How can a small protein hold on to a surface that mixes greasy side chains, exposed backbone and charges of both signs? That is the problem posed by this site on a DUF3806 domain-containing protein from Pseudomonadota. A binder has to cover nonpolar surface while finding partners for the polar groups it takes out of water. All structures and binding effects here come from computation, not from measurement.

The target sequence: MEQKIEAPTPAELHAIAHQLMHAAELVSEATGLALSGTTADLAALQKVVDSKIVEPEATYSLQALGLAFGKVFIQTQAHWDWWMVEDEYGRDPAIRYKQTTLLLFPKTMLSKRIEDGEQVDVAEIFKGLQETVREVLAEHYPGA

The starting design, a 70-residue minibinder: GRVPLWGVDEDGDVAVVVEVDESEVTEEEKEVYRELKEASRKYRHPDHSQRARIRRLRRRLRRLRAARRR

Modelled complex:
């Protein structure tokens, strides 16, 4: 099955928003703060991770943190938005650069590192993501 | 002609399909890109072995690219 990159349906946008609300609840529990959609959220997400209020097997909650991480990227980087990617492995939200094949998969960015037992540094992961994206854009979309 | 290659970063967070001239890539490089595509397609819940596999494939690709430039 070839990869399909499609605009999210209204139901899919609602599901993303609902899971982001769960991330906001976790941030409020750990910090007393709200999510702003700015890079200040990275420190808030760090406190959620460090507090251990989310169990390593709590997939929905870990992925909620990933979506909140992805939203910071959308809100701070030009030309990115939510899309759905479907293939033989499933249908998942992604963040897409314009109408290209450049995709980020935020749901698992934090969870897979936590599940591997890594010390998670949210701000460093975000910085590394920005650097990788910059390199890909320079190599494959010069002048973009 | 032009062939699609599946690029993925070290941790499987970023994916892109790029088209390159077939003369600019070796058959060995194409095989590594194909394996990267397979490994990265499990991005819902990539297990520990897929991340390790992606890192090994990227190291091999770097060596192949360096050898080509000589």
């Amino acid at each position: 099955m070839e990869q399909k990159i499609e605009a999210p349906t209204p139901a899919e946008l609602h599901a993303i928003a609902h899971q982001l609300m769960h991330a906001a609840e976790l941030v409020s529990e750990a910090t007393g703060l709200a999510l702003s959609g700015t890079t200040a959220d990275l420190a808030a997400l760090q406190k959620v991770v460090d507090s251990k209020i989310v169990e390593p097997e709590a997939t929905y909650s870990l992925q909620a943190l990933g979506l909140a991480f992805g939203k910071v990227f959308i809100q701070t980087q030009a030309h990115w938005d939510w899309w759905m990617v479907e293939d033989e492995y499933g249908r998942d939200p992604a963040i897409r650069y314009k109408q290209t094949t450049l995709l980020l998969f935020p749901k698992t960015m934090l969870s897979k590192r936590i599940e591997d037992g890594e010390q998670v540094d949210v701000a460093e992961i975000f910085k590394g993501l920005q650097e990788t994206v910059r390199e890909v854009l320079a190599e494959h979309y010069p002048g973009a | 002609g032009r062939v699609p290659l599946w690029g993925v970063d070290e941790d499987g967070d970023v994916a892109v399909v790029v088209e390159v001239d077939e003369s600019e890539v070796t058959e060995e490089e194409k095989e590594v890109y194909r394996e990267l595509k397979e490994a990265s397609r499990k991005y819902r819940h990539p297990d520990h072995s897929q991340r390790a596999r992606i890192r090994r494939l990227r190291r091999r690709l770097r060596r192949l690219r360096a050898a080509r430039r000589r």

Each mutant is made from the best binder so far, called the reference, and is compared with it.

Binder Val16, on the second strand, rests against the target's Leu102 and Val136. What comes of mutating Val16 to Tyr?

Prediction: The mutant ranks higher and becomes the reference. The tyrosine lies against target Val136, His140 and Tyr141, and binder Val17 gains a backbone hydrogen bond to Tyr141. The larger ring probably covers surface that valine cannot reach.

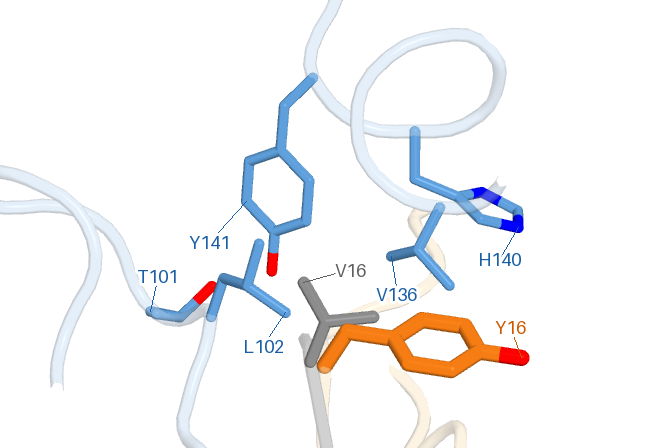
Val16 to Tyr, with the old side chain in gray, the new one in orange, and target Thr101, Leu102, Val136, His140 and Tyr141 in blue. Each close-up shows one of several predicted models, with close polar atoms joined by dashes; a bond that most other predictions lack is treated as absent in the text.

Further along that strand, binder Val18 touches target His140. How does Val18 to Met fare?

Prediction: The ranking is about the same, so valine stays. Methionine meets the same histidine, and its extra length finds no new partner.

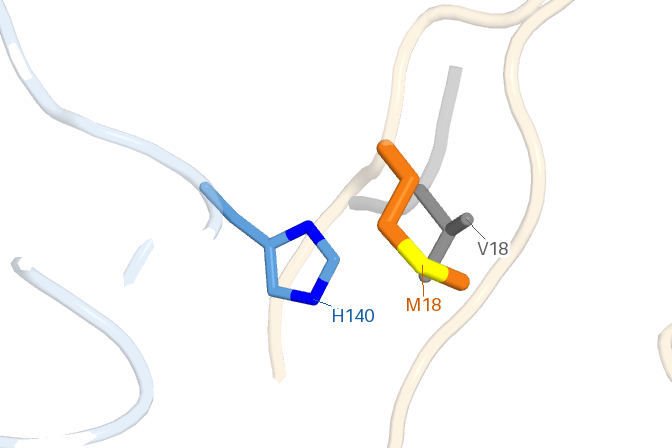
Val18 to Met, beside target His140.

What about Pro46 to Gly, in a binder loop where the proline only grazes target Thr59 and Gln63?

Prediction: Predicted affinity increases, and the mutation is carried forward. Glycine makes no lasting contact with the target, but binder His48 now lies against target Lys112 and Glu115 and hydrogen-bonds to the glutamate. Proline restricts the backbone, so replacing it may let the neighbouring helix settle against the target.

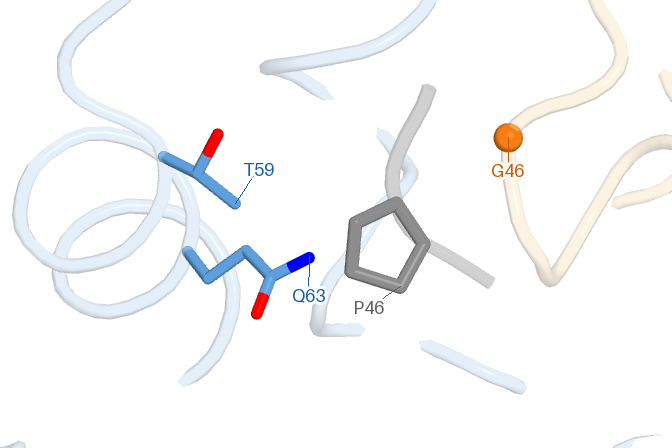
Pro46 to Gly, with target Thr59 and Gln63.

Glu38, in the binder's first helix, brushes target Tyr89. Does Glu38 to Asp, a shorter side chain with the same charge, make a difference?

Prediction: Hardly any, and the reference stands. The aspartate sits near the like charge of target Glu88, while target Tyr141 loses its contact with binder Tyr16 and its hydrogen bond with binder Val17. These changes look unfavorable, so the contacts do not explain the level result.

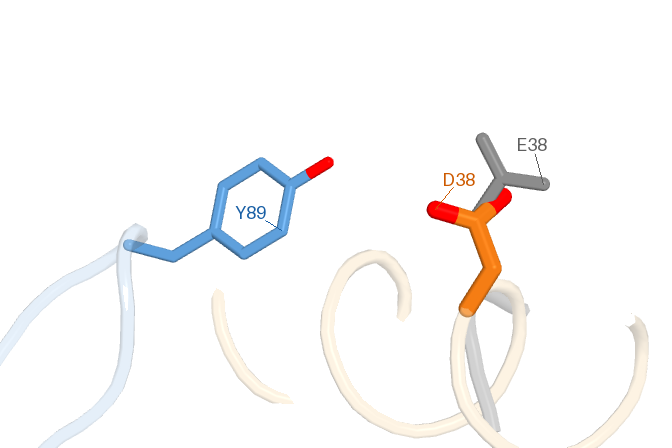
Glu38 to Asp, near target Tyr89.

Binder Asp13 pairs its backbone with that of target Phe105, touches target Met109, and forms salt bridges with target Lys112 and Arg113. What follows from Asp13 to Ser?

Prediction: This mutant ranks lower and is set aside. Serine keeps the backbone pairing and the Met109 contact, but a hydrogen bond to Lys112 replaces the salt bridges. Binder His48 also leaves that lysine. A neutral hydroxyl is probably a poor substitute for a carboxylate beside these positive charges.

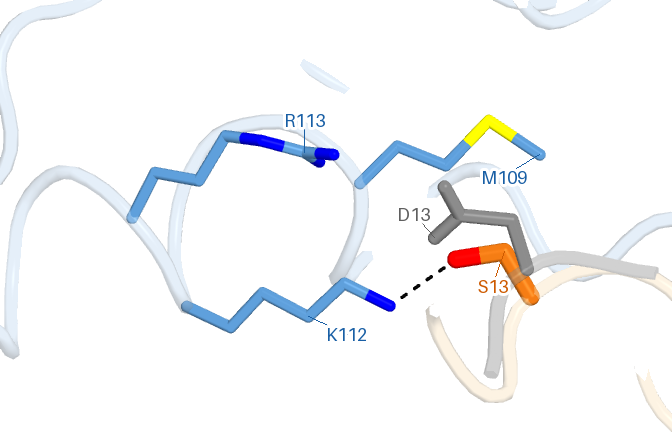
Asp13 to Ser, with target Met109, Lys112 and Arg113.

Binder Val17 leans on target Thr101 and makes backbone hydrogen bonds to it and to target Tyr141. What does Val17 to Glu do?

Prediction: Predicted affinity is essentially unchanged, and valine is retained. Glutamate still touches and hydrogen-bonds to Thr101, and the backbone bond to Tyr141 persists. The threonine seems to accept either a polar or a nonpolar neighbour.

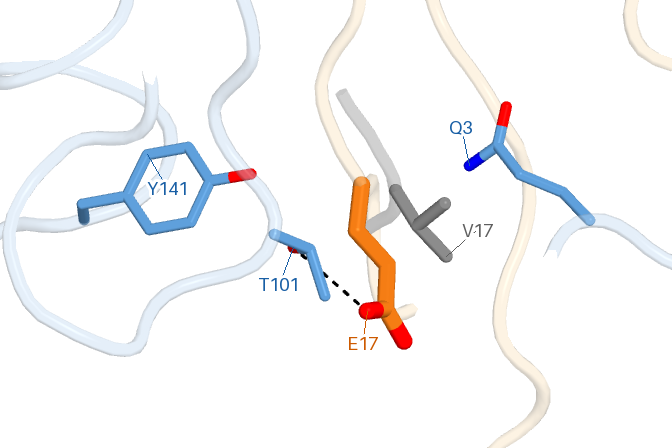
Val17 to Glu, with target Gln3, Thr101 and Tyr141.

How does the binder respond to Lys42 to Met, where the lysine of its first helix lies against target Tyr89?

Prediction: The mutant ranks level with the reference and is not adopted. Methionine rests on the same ring, which suggests that this contact uses the nonpolar stem of lysine more than its charged tip.

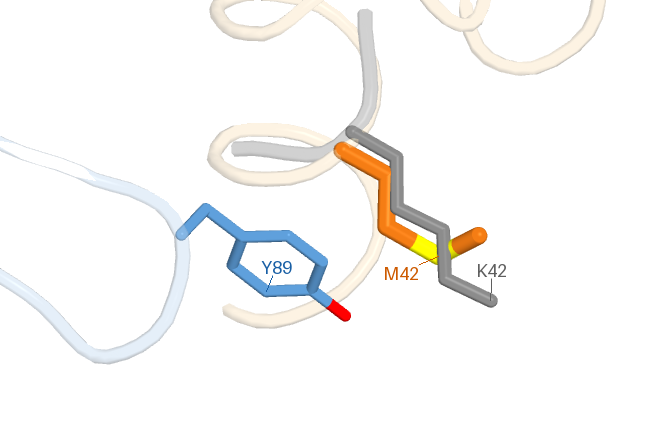
Lys42 to Met, against target Tyr89.

Arg51, in the binder's second helix, forms salt bridges with target Asp116 and Glu118 but also sits near the positive charge of target Arg113. Where does Arg51 to Asn leave the balance?

Prediction: It ranks worse, so arginine remains. Asparagine offers a hydrogen bond to Asp116 in place of the salt bridges. Elsewhere, binder His45 gains a hydrogen bond to the backbone of target Gly90, and binder His48 loses touch with target Lys112. Arginine's attraction to the acidic pair apparently outweighs its repulsion from Arg113.

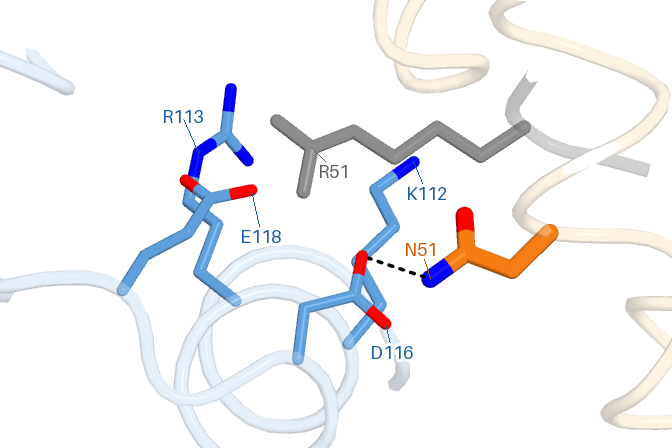
Arg51 to Asn, with target Lys112, Arg113, Asp116 and Glu118.

In the current reference, binder Tyr16 contacts the target's Leu102, Val136, His140 and Tyr141. What is the effect of Tyr16 to Gly?

Prediction: Predicted affinity decreases, and tyrosine keeps its place. Glycine only skims target Thr101, Leu102 and Tyr141. Distant contacts shift too: binder Tyr43 gains a hydrogen bond to target Glu115, while binder His45 loses one to target Asp92. The likeliest cost is the uncovered patch, though glycine may also loosen the strand.

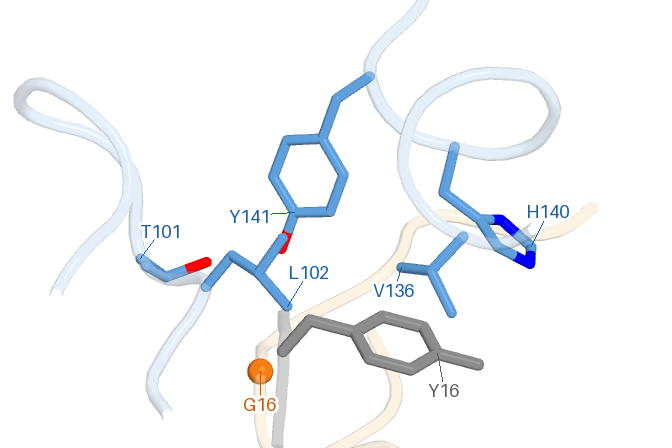
Tyr16 to Gly, with target Thr101, Leu102, Val136, His140 and Tyr141.

His45, at the end of the binder's first helix, nestles against target Tyr89 and Gly90 and hydrogen-bonds to target Asp92. How does His45 to Leu compare?

Prediction: The mutant ranks far lower and is dropped. Leucine still touches Tyr89 and Gly90, but its side chain cannot hydrogen-bond to Asp92. Binder Arg41 also loses its salt bridge to target Glu88, and binder Trp6 leaves target Gln3. New contacts, such as binder Ala15 with target Phe105, do not compensate. This acidic stretch of the target probably needs a polar partner here, and similar bulk is not enough.

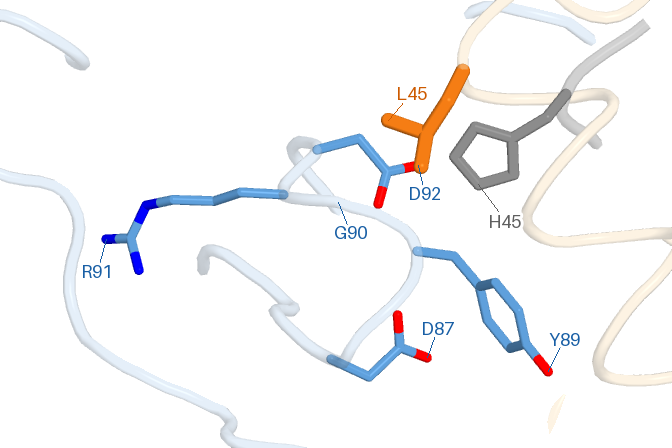
His45 to Leu, with target Asp87, Tyr89, Gly90, Arg91 and Asp92.

Binder Arg51 pairs with the target's Asp116 and Glu118, close to the target's Arg113. What happens when Arg51 to Glu reverses its charge?

Prediction: The reversal ranks worse, leaving the reference as it is. Glutamate puts a negative charge next to Asp116 and Glu118, and the salt bridges disappear. Together with the asparagine mutant, this suggests that the position benefits from a positive charge.

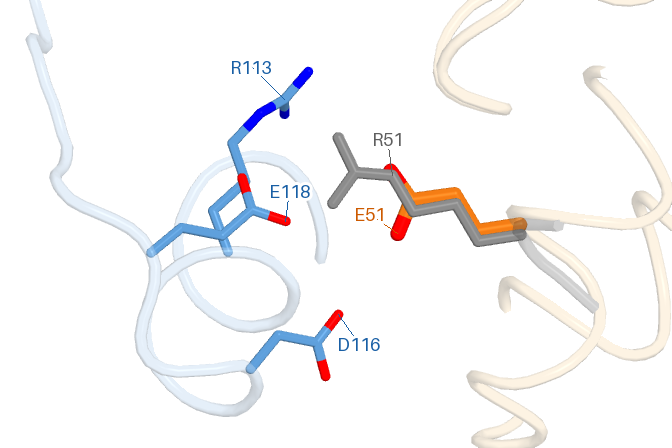
Arg51 to Glu, with target Arg113, Asp116 and Glu118.

Just before the binder's second strand, Val14 sits against target Leu104 and Thr132. What results from Val14 to Glu?

Prediction: Predicted affinity decreases sharply, and the mutation is discarded. Glutamate leaves both partners and touches target Phe105 instead. Among other shifts, target Lys112 loses its backbone hydrogen bond with binder Asp11 and its contact with binder His48. Burying a charge against leucine is costly, which may be why the interface rearranges.

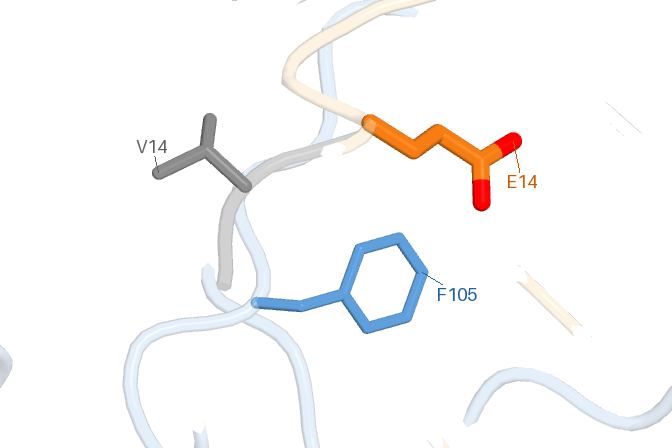
Val14 to Glu, with the old binder laid onto the new pose, beside target Phe105.

Binder Tyr43, in the first helix, rests on target Lys112 in the reference. Where does Tyr43 to Leu rank?

Prediction: It ranks better and takes over as the reference. Leucine keeps the Lys112 contact, while binder Arg51 now presses against target Lys112 and Arg113 and hydrogen-bonds to the lysine's backbone. The smaller side chain may allow a closer fit of the second helix.

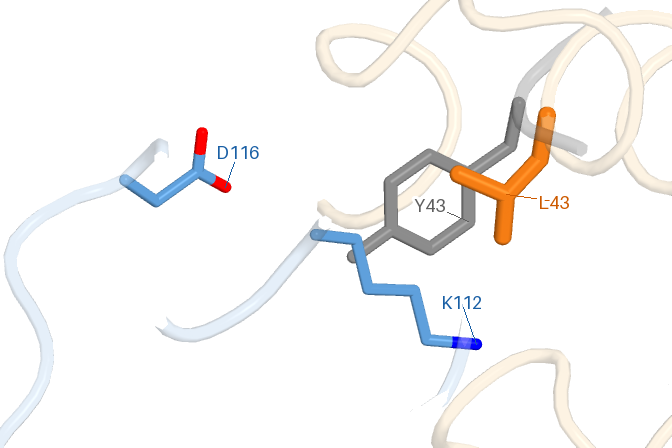
Tyr43 to Leu, with target Lys112 and Asp116.

Lys37, in the binder's first helix, has no consistent contact with the target. Does Lys37 to Asn matter?

Prediction: Predicted affinity increases, so asparagine joins the reference. It hydrogen-bonds to target Gln3, and binder Trp6 gains contacts with target Thr101 and Leu103, although binder Arg51 no longer presses on target Arg113. The short amide appears well placed for the glutamine, and the added tryptophan contacts may contribute.

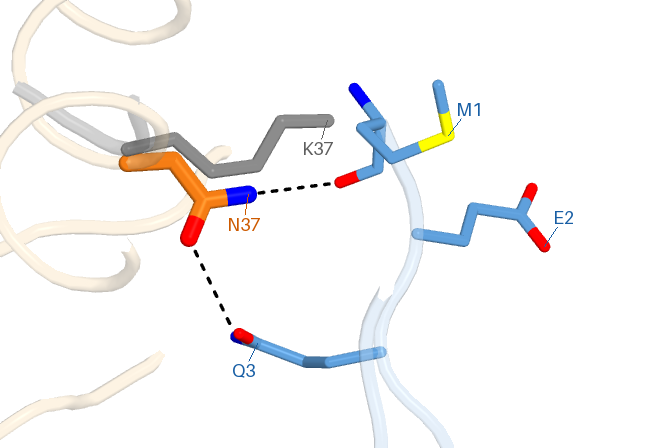
Lys37 to Asn, with target Met1, Glu2 and Gln3.

Binder Tyr16 now lies against target Val136, His140 and Tyr141. What about Tyr16 to Ser, which has a hydroxyl but no ring?

Prediction: Serine ranks lower and is not kept. It touches target Leu102 in place of the ring's partners, and the backbone hydrogen bond of binder Val17 moves from target Tyr141 to target Thr101. With valine, glycine and serine all below tyrosine, the ring's reach and surface seem to be what count.

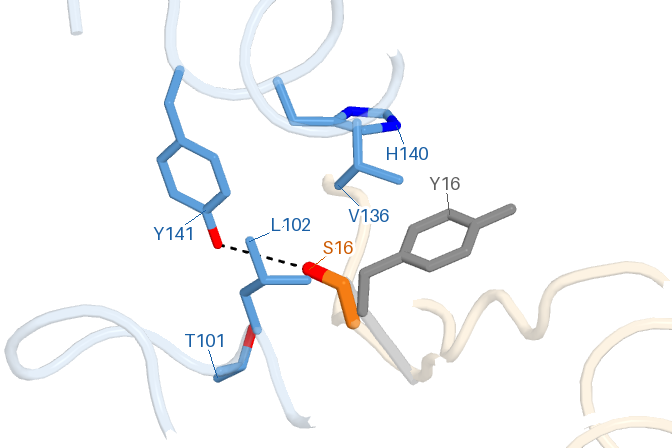
Tyr16 to Ser, with target Thr101, Leu102, Val136, His140 and Tyr141.

Binder Val17 touches target Thr101 and has a backbone hydrogen bond to target Tyr141. How does Val17 to His turn out?

Prediction: The two designs rank about equally, and valine stays. Histidine preserves both interactions and adds a hydrogen bond to Thr101, while binder Asn37 loses its bond to target Gln3. Gain and loss may cancel, though the glutamate result also suggests that this position is simply tolerant.

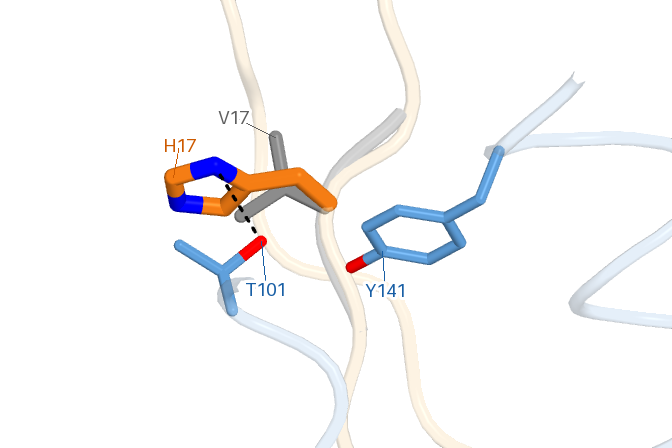
Val17 to His, with target Thr101 and Tyr141.

Arg41, in the binder's first helix, lies along target Asp87, Glu88 and Tyr89 and forms a salt bridge with that glutamate. What does Arg41 to Glu bring?

Prediction: The ranking scarcely moves, and the reference is unchanged. The new side chain still touches Asp87 and Tyr89, but it loses the salt bridge and brings a like charge close to Asp87. The contacts do not explain why this costs so little, although surrounding water may screen the charges.

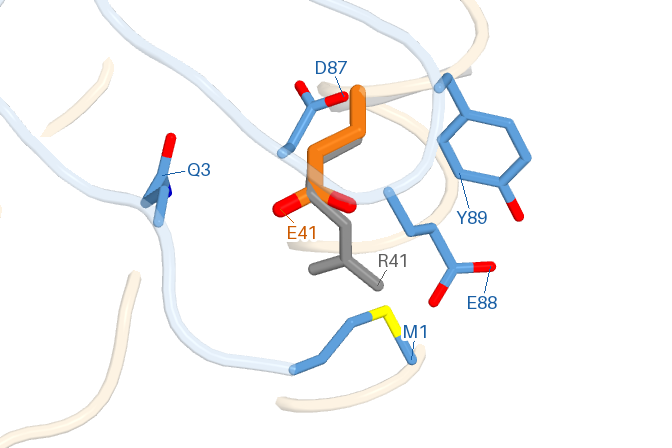
Arg41 to Glu, with target Met1, Gln3, Asp87, Glu88 and Tyr89.

Which design is best overall? It combines Val16 to Tyr, Lys37 to Asn, Tyr43 to Leu and Pro46 to Gly. It ranks far higher than the starting design, and its interface is predicted with confidence.

Its sequence: GRVPLWGVDEDGDVAYVVEVDESEVTEEEKEVYRELNEASRKLRHGDHSQRARIRRLRRRLRRLRAARRR

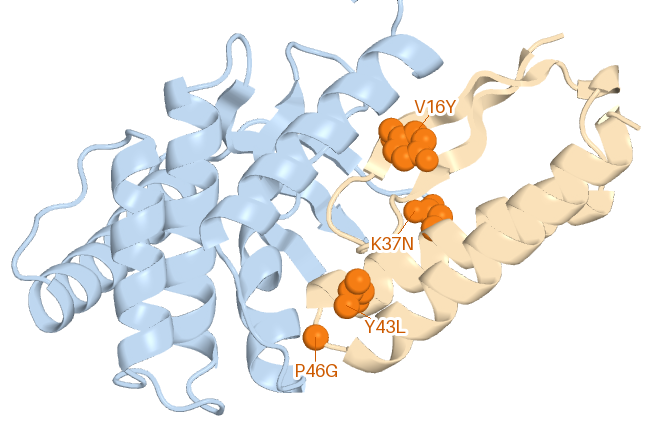
The whole final complex, with the target in pale blue, the binder in pale orange, and the side chains that differ from the start as orange spheres.

What does this target want from a binder? The predictions favor a segment that pairs its backbone with target Leu103 and Phe105, as binder Ala15 and Asp13 do, with nonpolar side chains alongside. Valine suits binder position 14, against target Leu104, and a large ring such as tyrosine suits position 16, against target Val136, His140 and Tyr141.

Around this core they favor matched polar groups: an acid at binder position 13 for target Lys112 and Arg113, arginine at 51 for target Asp116 and Glu118, a hydrogen-bonding histidine at 45 for target Asp92, and asparagine at 37 for target Gln3. Leucine at binder position 43 and glycine at 46 are also preferred, apparently because they help other residues make contact. Binder positions 17, 18, 38, 41 and 42 tolerate the substitutions tried.

The predictions weigh most heavily against an acid at binder position 14 and leucine at 45. They also disfavor small side chains at 16 and removing the charge at 13 or 51, as well as reversing it at 51.